# Shaping a minibinder against a DUF493 protein

The surface covered by the binder centred on a set of β-strands, with basic side chains in one region and a hydrophobic patch at the C-terminus. A glycine-rich loop, a helix carrying charges of either sign and an N-terminal tail completed the site. The target was a DUF493 domain-containing protein from Acidiferrobacter, possibly just one domain of it.

Target sequence: MATNGHDGKAPEILTFPCTIDIKAVGKHSPRFEALVHEIVSRHIGPQDLLSCTSRESRGGNYLAITLTIRATARTQLDAIYEALSARPEVLMAL

The starting binder, with 63 residues and three helices: MSEEERKAIRKTLDRAEYRKRKLDEMKESGDEELYRFAKKEFSPSYGSGGFEKQIDKLRKLLQ

Computed backbone of the complex, before any changes:
Amino acid sequence: MATNGHDGKAPEILTFPCTIDIKAVGKHSPRFEALVHEIVSRHIGPQDLLSCTSRESRGGNYLAITLTIRATARTQLDAIYEALSARPEVLMAL
Amino acid sequence: MSEEERKAIRKTLDRAEYRKRKLDEMKESGDEELYRFAKKEFSPSYGSGGFEKQIDKLRKLLQ
């Protein structure tokens, strides 16, 4: 799974455009899901959001949002990660 | 190595350190539901020697 673009291989392994999963974990709420979707959507083209799925923690208190996107540049991907990790609602992003 | 490559490696390292820090915070908080969930969600990236190995490798490249 392409998550960071630098998973132990040379920085040039990612060839753009490419398909990448963006994952964020936070407290389970409709607001969290909408927030993650909004942040990612602002950095991609309107046709580049390929899918959005979610998974709940065993107790239902936490949510993992996975957005599959078509990324067109490394700087775009870096900006998405920086925007997600800057939000206190995002407990962890990949 | 080029300045562009060094900057990209620094950003990748910063993200790996961020993720390790967040997992450590979750472990220390005592919230087992959150910790287990986050660990499972990132298991492919965190596996045997995951974040620590990635961090060590990236730091070596910057030296």

All structures and outcomes were computed, so every verdict on binding was a prediction from a modelled interface, not a measurement. In each round, a script applied several swaps to the parent, the best binder so far.

## Round 1

Thr12Glu + Pro44Glu was predicted to improve binding greatly. Neither old residue had a steady partner. On helix 1, the binder's new Glu12 formed a salt bridge with target Arg74, while its Glu44, on helix 2, grazed target Lys23 and Arg55. Binder Ser45 also gained a hydrogen bond to target Lys23. Placing acids near basic groups probably helped, and this design became the parent.

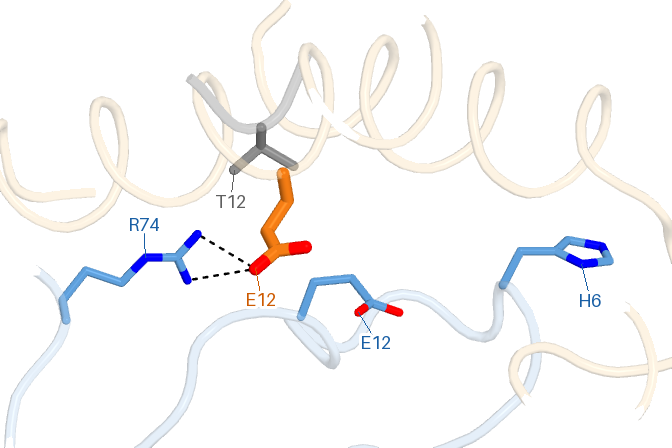
Thr12Glu near target His6, Glu12 and Arg74, with the old side chain gray, the new one orange and target residues blue. Dashes in these pictures mark polar contacts in a single prediction; the discussion ignores those that don't recur across predictions.

## Round 2

With Arg19Tyr + Glu41Trp + Lys57Asn, predicted affinity fell sharply. Binder Tyr19 hydrogen-bonded to the target's C-terminal backbone, but the pose shifted. Tryptophan at 41 gave up salt bridges to target Lys23 and Arg55, and asparagine at 57, on helix 3, lost the bridge to target Glu12. Lost charge pairing plausibly outweighed the gains.

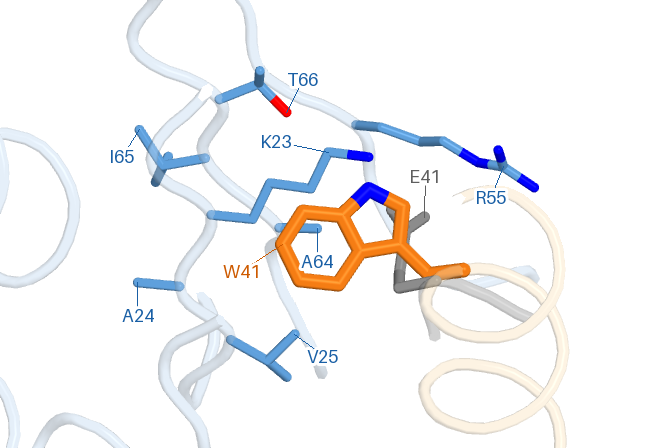
Glu41Trp beside target Lys23, Val25, Arg55 and Ala64.

## Round 3

Ala8Trp + Arg15Asn + Arg19Trp, all on helix 1, underperformed badly in silico. Binder Arg15 had paired with target Asp78 and rested on Tyr81; the shorter, neutral asparagine held neither. The tryptophans added contacts with the target's tail and last strand, but the binder shifted, and the extra packing apparently could not compensate.

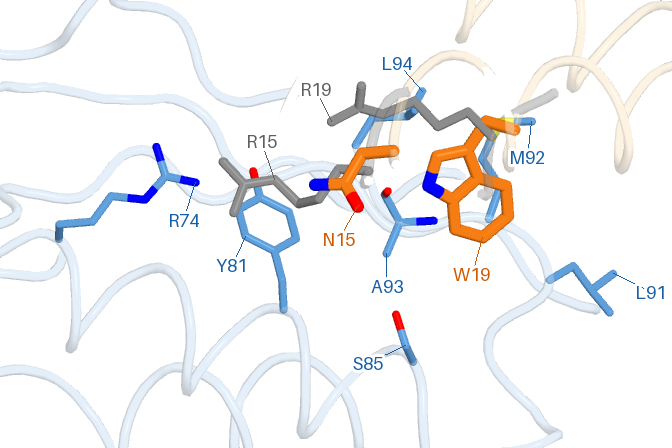
Arg19Trp and Arg15Asn with target Tyr81, Met92, Ala93 and Leu94.

## Round 4

The calculation disfavored Ala8Tyr + Arg15Tyr + Leu23Met + Ala38Phe. Binder Tyr8 reached target Ile13 and Leu14, and binder Phe38 covered target Val25, Leu91 and Met92, while position 23 loosened its hold on Met92. Tyrosine at 15 still met target Tyr81 but offered Asp78 a hydrogen bond in place of a salt bridge, a possible source of the loss.

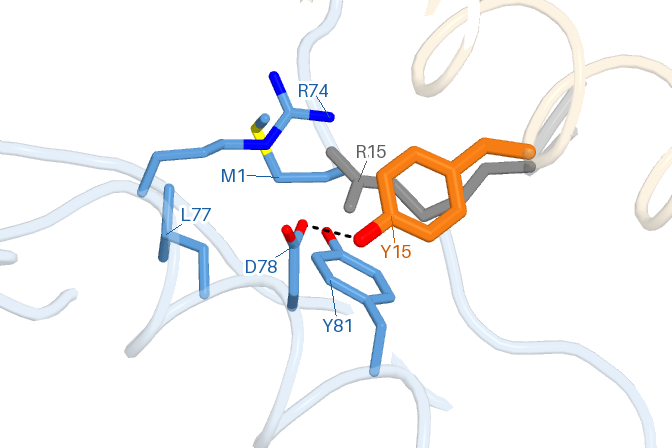
Arg15Tyr near target Met1, Asp78 and Tyr81.

## Round 5

Glu12Tyr + Arg19Leu + Asp31Phe + Glu33His was predicted to weaken binding severely. Binder Asp31, just before helix 2, had hydrogen-bonded to target Tyr62, and binder Glu33 to the target loop from Ser57 to Asn61. Their replacements lost steady contact, as did position 12, and the pose moved. Leucine at 19 preserved its packing, so the missing acids seemed the likelier cause.

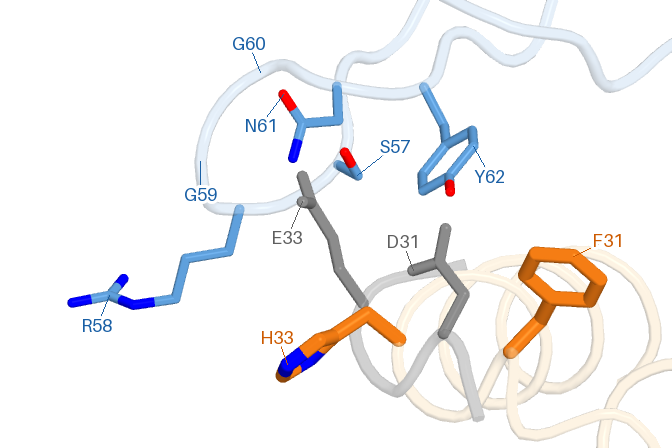
Glu33His and Asp31Phe beside target Ser57 through Tyr62.

## Round 6

Glu12Ile + Arg19Gln + Glu33Asp left predicted affinity about level, and the parent stayed. Isoleucine gave up the salt bridge to target Arg74, while glutamine bonded to the backbone of target Ala93. The shorter acid at 33 still held the target loop, exchanging the backbone of Gly60 for that of Arg58. Gains and losses may have cancelled.

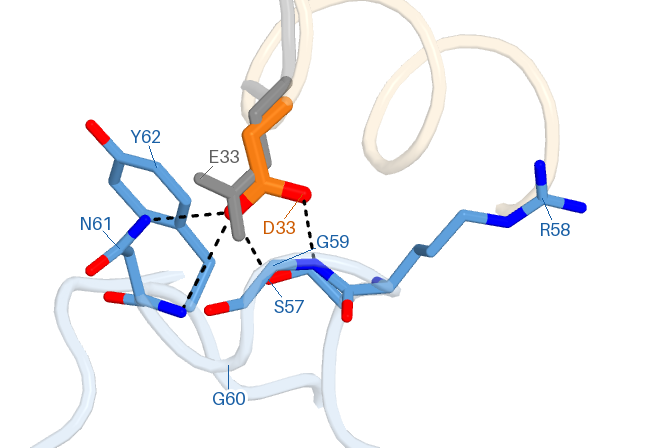
Glu33Asp with target Ser57, Arg58, Gly60 and Asn61.

## Round 7

Glu33Asp + Gly49Met + Gln54Thr outperformed the parent in silico and replaced it. Binder Asp33 again engaged target Ser57, Asn61 and the loop backbone, whose amide groups would suit a carboxylate. Binder positions 49, in a loop, and 54, on helix 3, had no steady partners before or after. Elsewhere, binder Arg19 bonded to the backbone of target Ala93, and binder Glu44 paired with target Lys23. No swap could be credited alone.

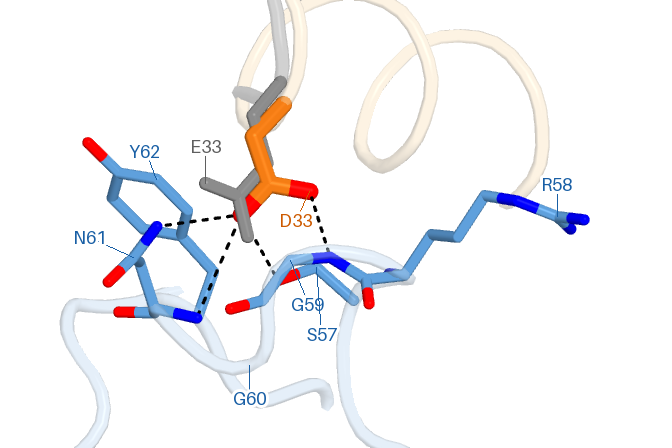
Glu33Asp against target residues Ser57 to Tyr62.

## Round 8

Ser45Ala + Ser48Ala made little difference to the calculation and was not kept. Either side chain at 45, on helix 2, lay against target Leu94, and loop position 48 remained without a lasting contact. Neither hydroxyl appeared important.

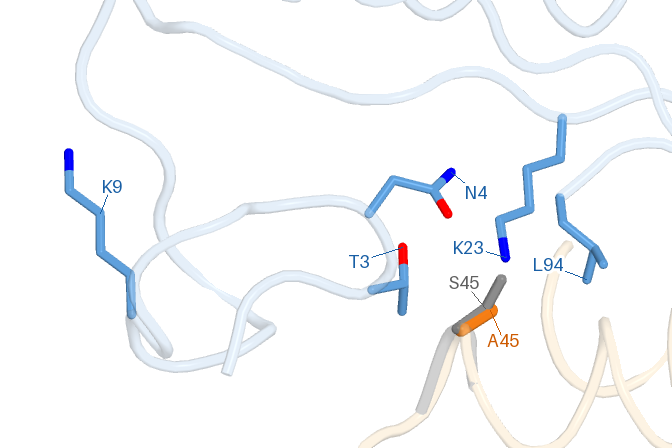
Ser45Ala near target Lys23 and Leu94.

## Round 9

Predicted affinity rose with Tyr18Asp + Phe37Ile + Ala38Thr + Ser45Ala, which became the parent. On helix 2, isoleucine retained target Arg55, Glu56, Ser57 and Ala64 but released Val25, Tyr62 and Leu63. Threonine settled against target Met92, which alanine had only brushed, and position 45 stayed on target Leu94. Binder Asp18 had no steady partner, though its charge may have suited the basic strands. The contacts did not clearly explain the gain.

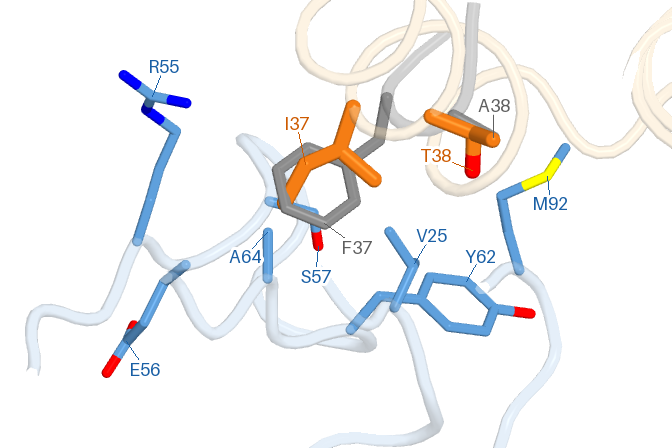
Phe37Ile and Ala38Thr with target Arg55, Tyr62, Ala64 and Met92.

## Round 10

Arg19Glu + Ile37Phe + Met49Gly was strongly disfavored by the calculation. Glutamate at 19 still touched target Met92 and Leu94 but lost the bond to the Ala93 backbone, and the pose changed. Phenylalanine regained its wider footprint, while glycine made no steady contact. Since those swaps restored residues of earlier parents, the charge reversal at 19 was the leading suspect.

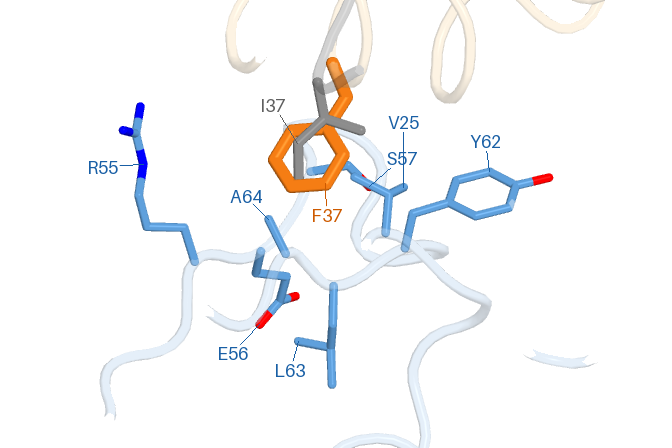
Ile37Phe among target Val25, Arg55, Tyr62 and Ala64.

## Round 11

Glu12Phe + Met26Ile + Leu61Pro was predicted to impair binding. Position 12 traded its salt bridge with target Arg74 for packing along the tail, from Lys9 to Pro11. Further along helix 1, position 26 let go of target Leu91. Proline at 61 lacked a target partner but could have disturbed the end of helix 3.

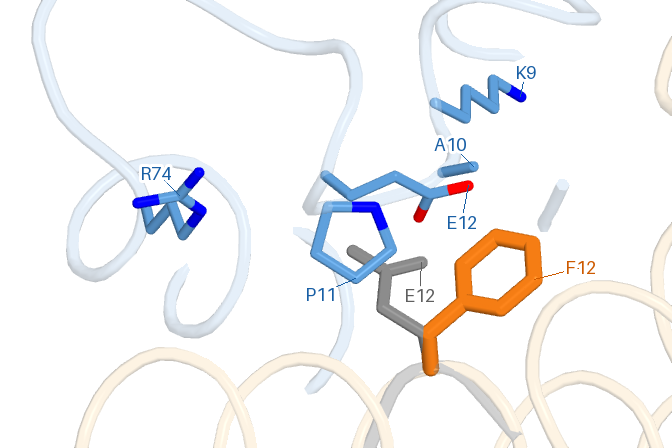
Glu12Phe with target Lys9, Ala10, Pro11 and Arg74.

## Round 12

Predicted affinity dropped steeply with Asp33Tyr + Phe42Tyr + Glu44Asp. Tyrosine at 33 leaned on target Arg58 and Tyr62 but made none of aspartate's hydrogen bonds, probably the main cost. The shorter acid at 44 kept target Arg55 and lost Lys23, while the ring at 42 remained on target Leu94.

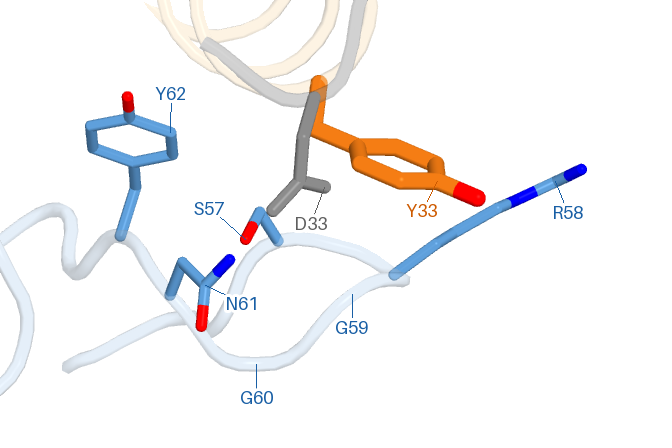
Asp33Tyr beside target Ser57, Arg58, Asn61 and Tyr62.

## Round 13

Ser48Ala + Lys57Tyr roughly matched the parent in silico and was set aside. Position 48 again had no steady partner. Binder Tyr57 and Met49 gained contact with target Pro11, but this packing on the tail seemed to offer little.

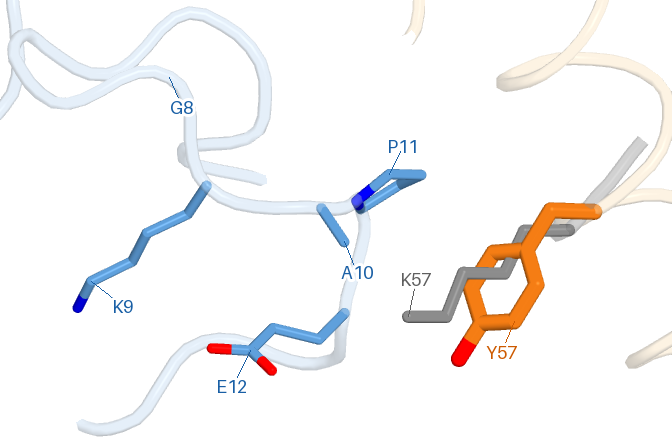
Lys57Tyr near target Gly8 through Glu12.

## Round 14

Arg15Trp + Leu34Ile was predicted to weaken binding greatly. Tryptophan kept target Tyr81 and reached Lys9, Ala93 and Leu94, but forfeited the salt bridge to Asp78. Isoleucine, on helix 2, held target Tyr62 and lost Leu91. As in rounds 3 and 4, the result suggested that charge mattered at 15.

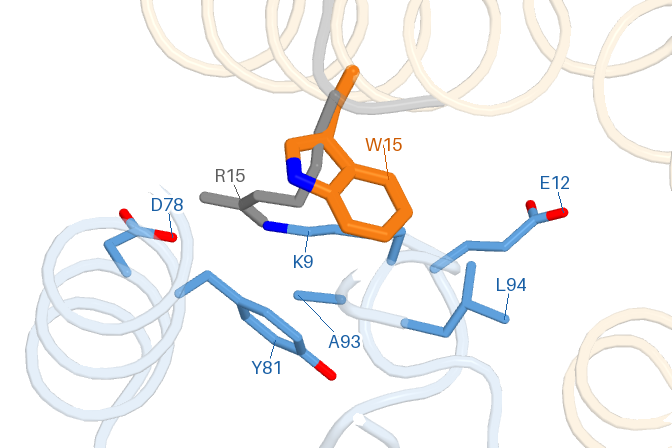
Arg15Trp with target Lys9, Asp78, Tyr81 and Leu94.

## Round 15

Arg19Met + Asp31Val underperformed in silico. Methionine still rested on target Met92 and Leu94, and valine on target Tyr62, but the hydrogen bonds to the Ala93 backbone and to Tyr62 disappeared. Nonpolar contact alone appeared to be an incomplete substitute.

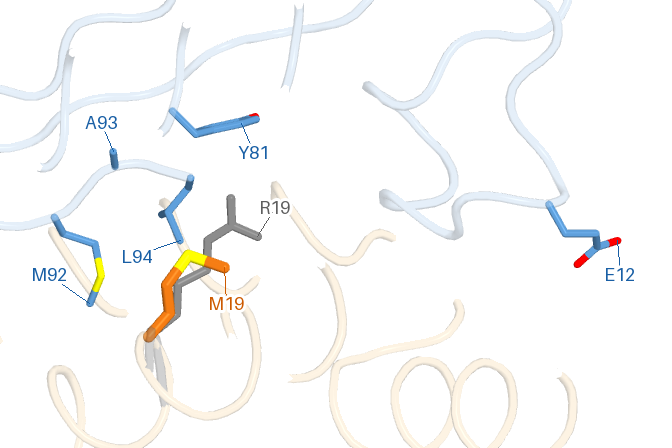
Arg19Met beside target Met92, Ala93 and Leu94.

## Round 16

The calculation heavily disfavored Asp24Glu + Glu41Asn + Glu44Lys. Binder Glu41 and Glu44, a helical turn apart, had each paired with target Lys23 and Arg55. Asparagine merely touched Lys23, and the new lysine brought positive charge close to Arg55. With binder position 24 off the interface, dismantling this acidic patch was the likely cause.

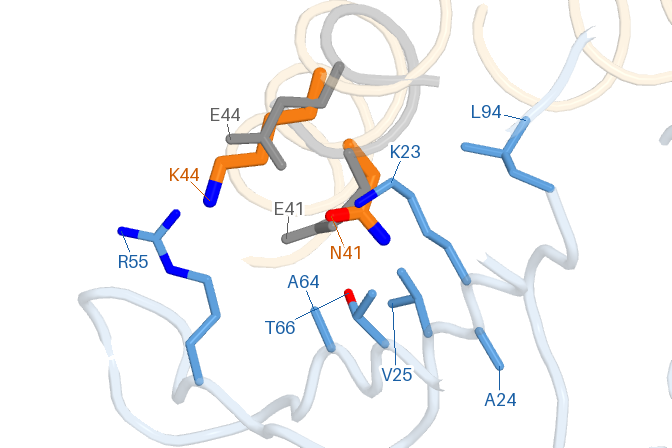
Glu41Asn and Glu44Lys with target Lys23, Val25, Arg55 and Ala64.

## Round 17

Thr38Tyr + Lys57Asp lowered predicted affinity. Tyrosine extended from target Met92 to Leu94, and aspartate met target Pro11, while binder Met26 lost target Leu91. The bulky ring may have unsettled nearby packing, although the contacts gave no clear explanation.

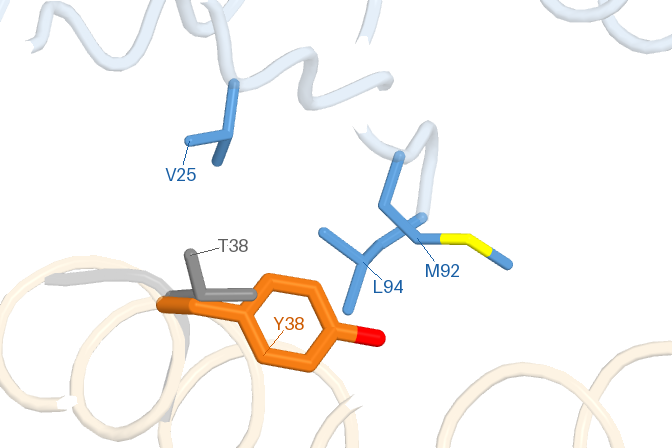
Thr38Tyr near target Val25, Met92 and Leu94.

## Round 18

Met26Trp + Lys40Thr + Tyr46Val underperformed by a wide margin in silico. Tryptophan touched target Met92 as well as Leu91, threonine drew back from target Arg55, and position 46 exchanged a glancing contact with target Leu94 for another with Asp7. Binder Ile37 also lost target Arg55 and Glu56. Helix 2 may have sat less well, but the size of the loss remained unexplained.

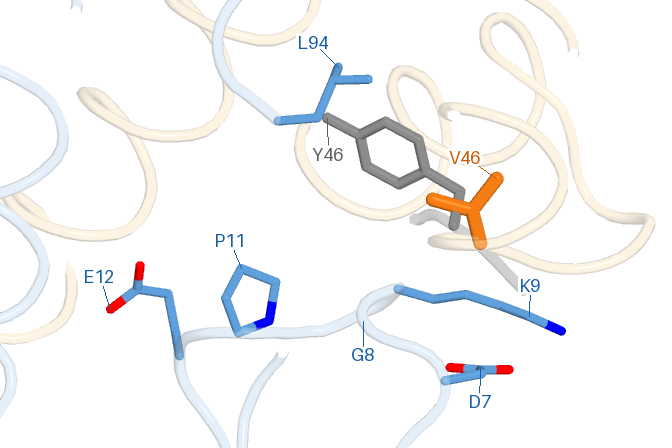
Tyr46Val with target Asp7, Pro11 and Leu94.

## Round 19

Glu12Arg + Asp31Ser + Glu41Gln + Lys57Leu was predicted to impair binding. Arginine at 12 left target Arg74 and skimmed the tail, and serine lost the hydrogen bond to target Tyr62. Glutamine, shaped like glutamate but neutral, kept target Ala64 without the bridges to Lys23 and Arg55. Position 57 remained unengaged, so the removal of acids probably accounted for the decline.

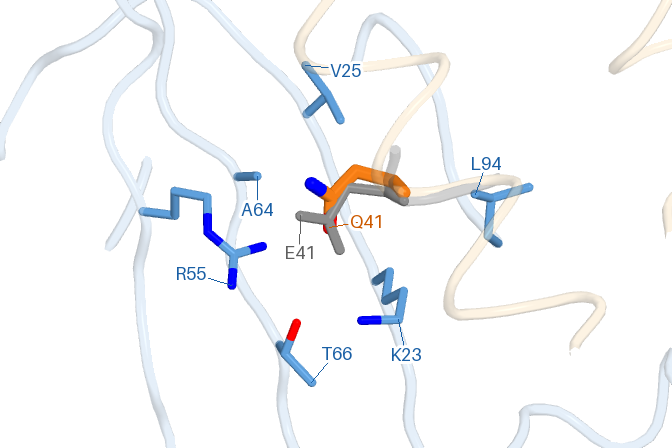
Glu41Gln beside target Lys23, Arg55 and Ala64.

## What the target wanted

The best design came from round 9 and far outperformed the start in silico, with a confidently predicted interface. It carried Thr12Glu + Tyr18Asp + Glu33Asp + Phe37Ile + Ala38Thr + Pro44Glu + Ser45Ala + Gly49Met + Gln54Thr, accumulated in rounds 1, 7 and 9.

Final sequence: MSEEERKAIRKELDRAEDRKRKLDEMKESGDEDLYRITKKEFSEAYGSMGFEKTIDKLRKLLQ

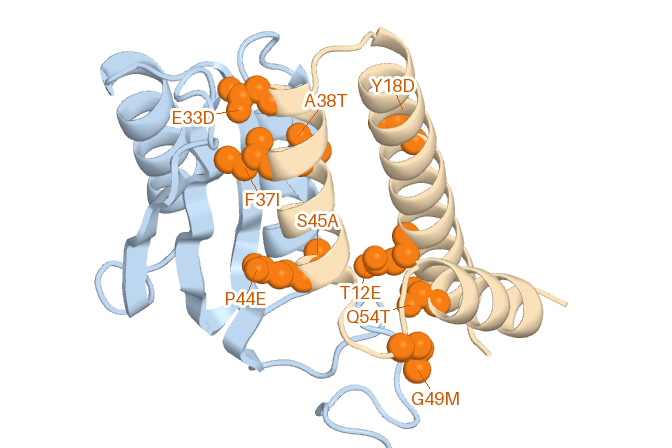
The whole final complex, with the target pale blue, the binder pale orange and side chains that differ from the start as orange spheres.

Because swaps always came in groups, preferences at single positions remained inferences. Above all, the predictions favored matched charges and hydrogen bonds. Binder Glu41 and Glu44 answered target Lys23 and Arg55, binder Arg15 paired with target Asp78, and binder Glu12 met target Arg74, though isoleucine there was tolerated in one combination. An acid at 33 held the target's glycine-rich loop, supported by aspartate at 31 on target Tyr62. At 19, arginine combined packing with a backbone hydrogen bond, and only glutamine replaced it without a predicted loss.

Around these polar anchors, the favored design covered target Leu91, Met92 and Leu94 with its own Met26, Leu34, Thr38, Phe42 and Ala45, and laid its Ile37 against target Arg55 and Ala64. The predictions argued against neutralizing or reversing the anchoring charges, and against aromatic rings at binder positions 12, 15, 19, 31, 33, 38 and 41. Added packing, especially on the target's tail, was generally a poor trade for a salt bridge or a well-placed hydrogen bond.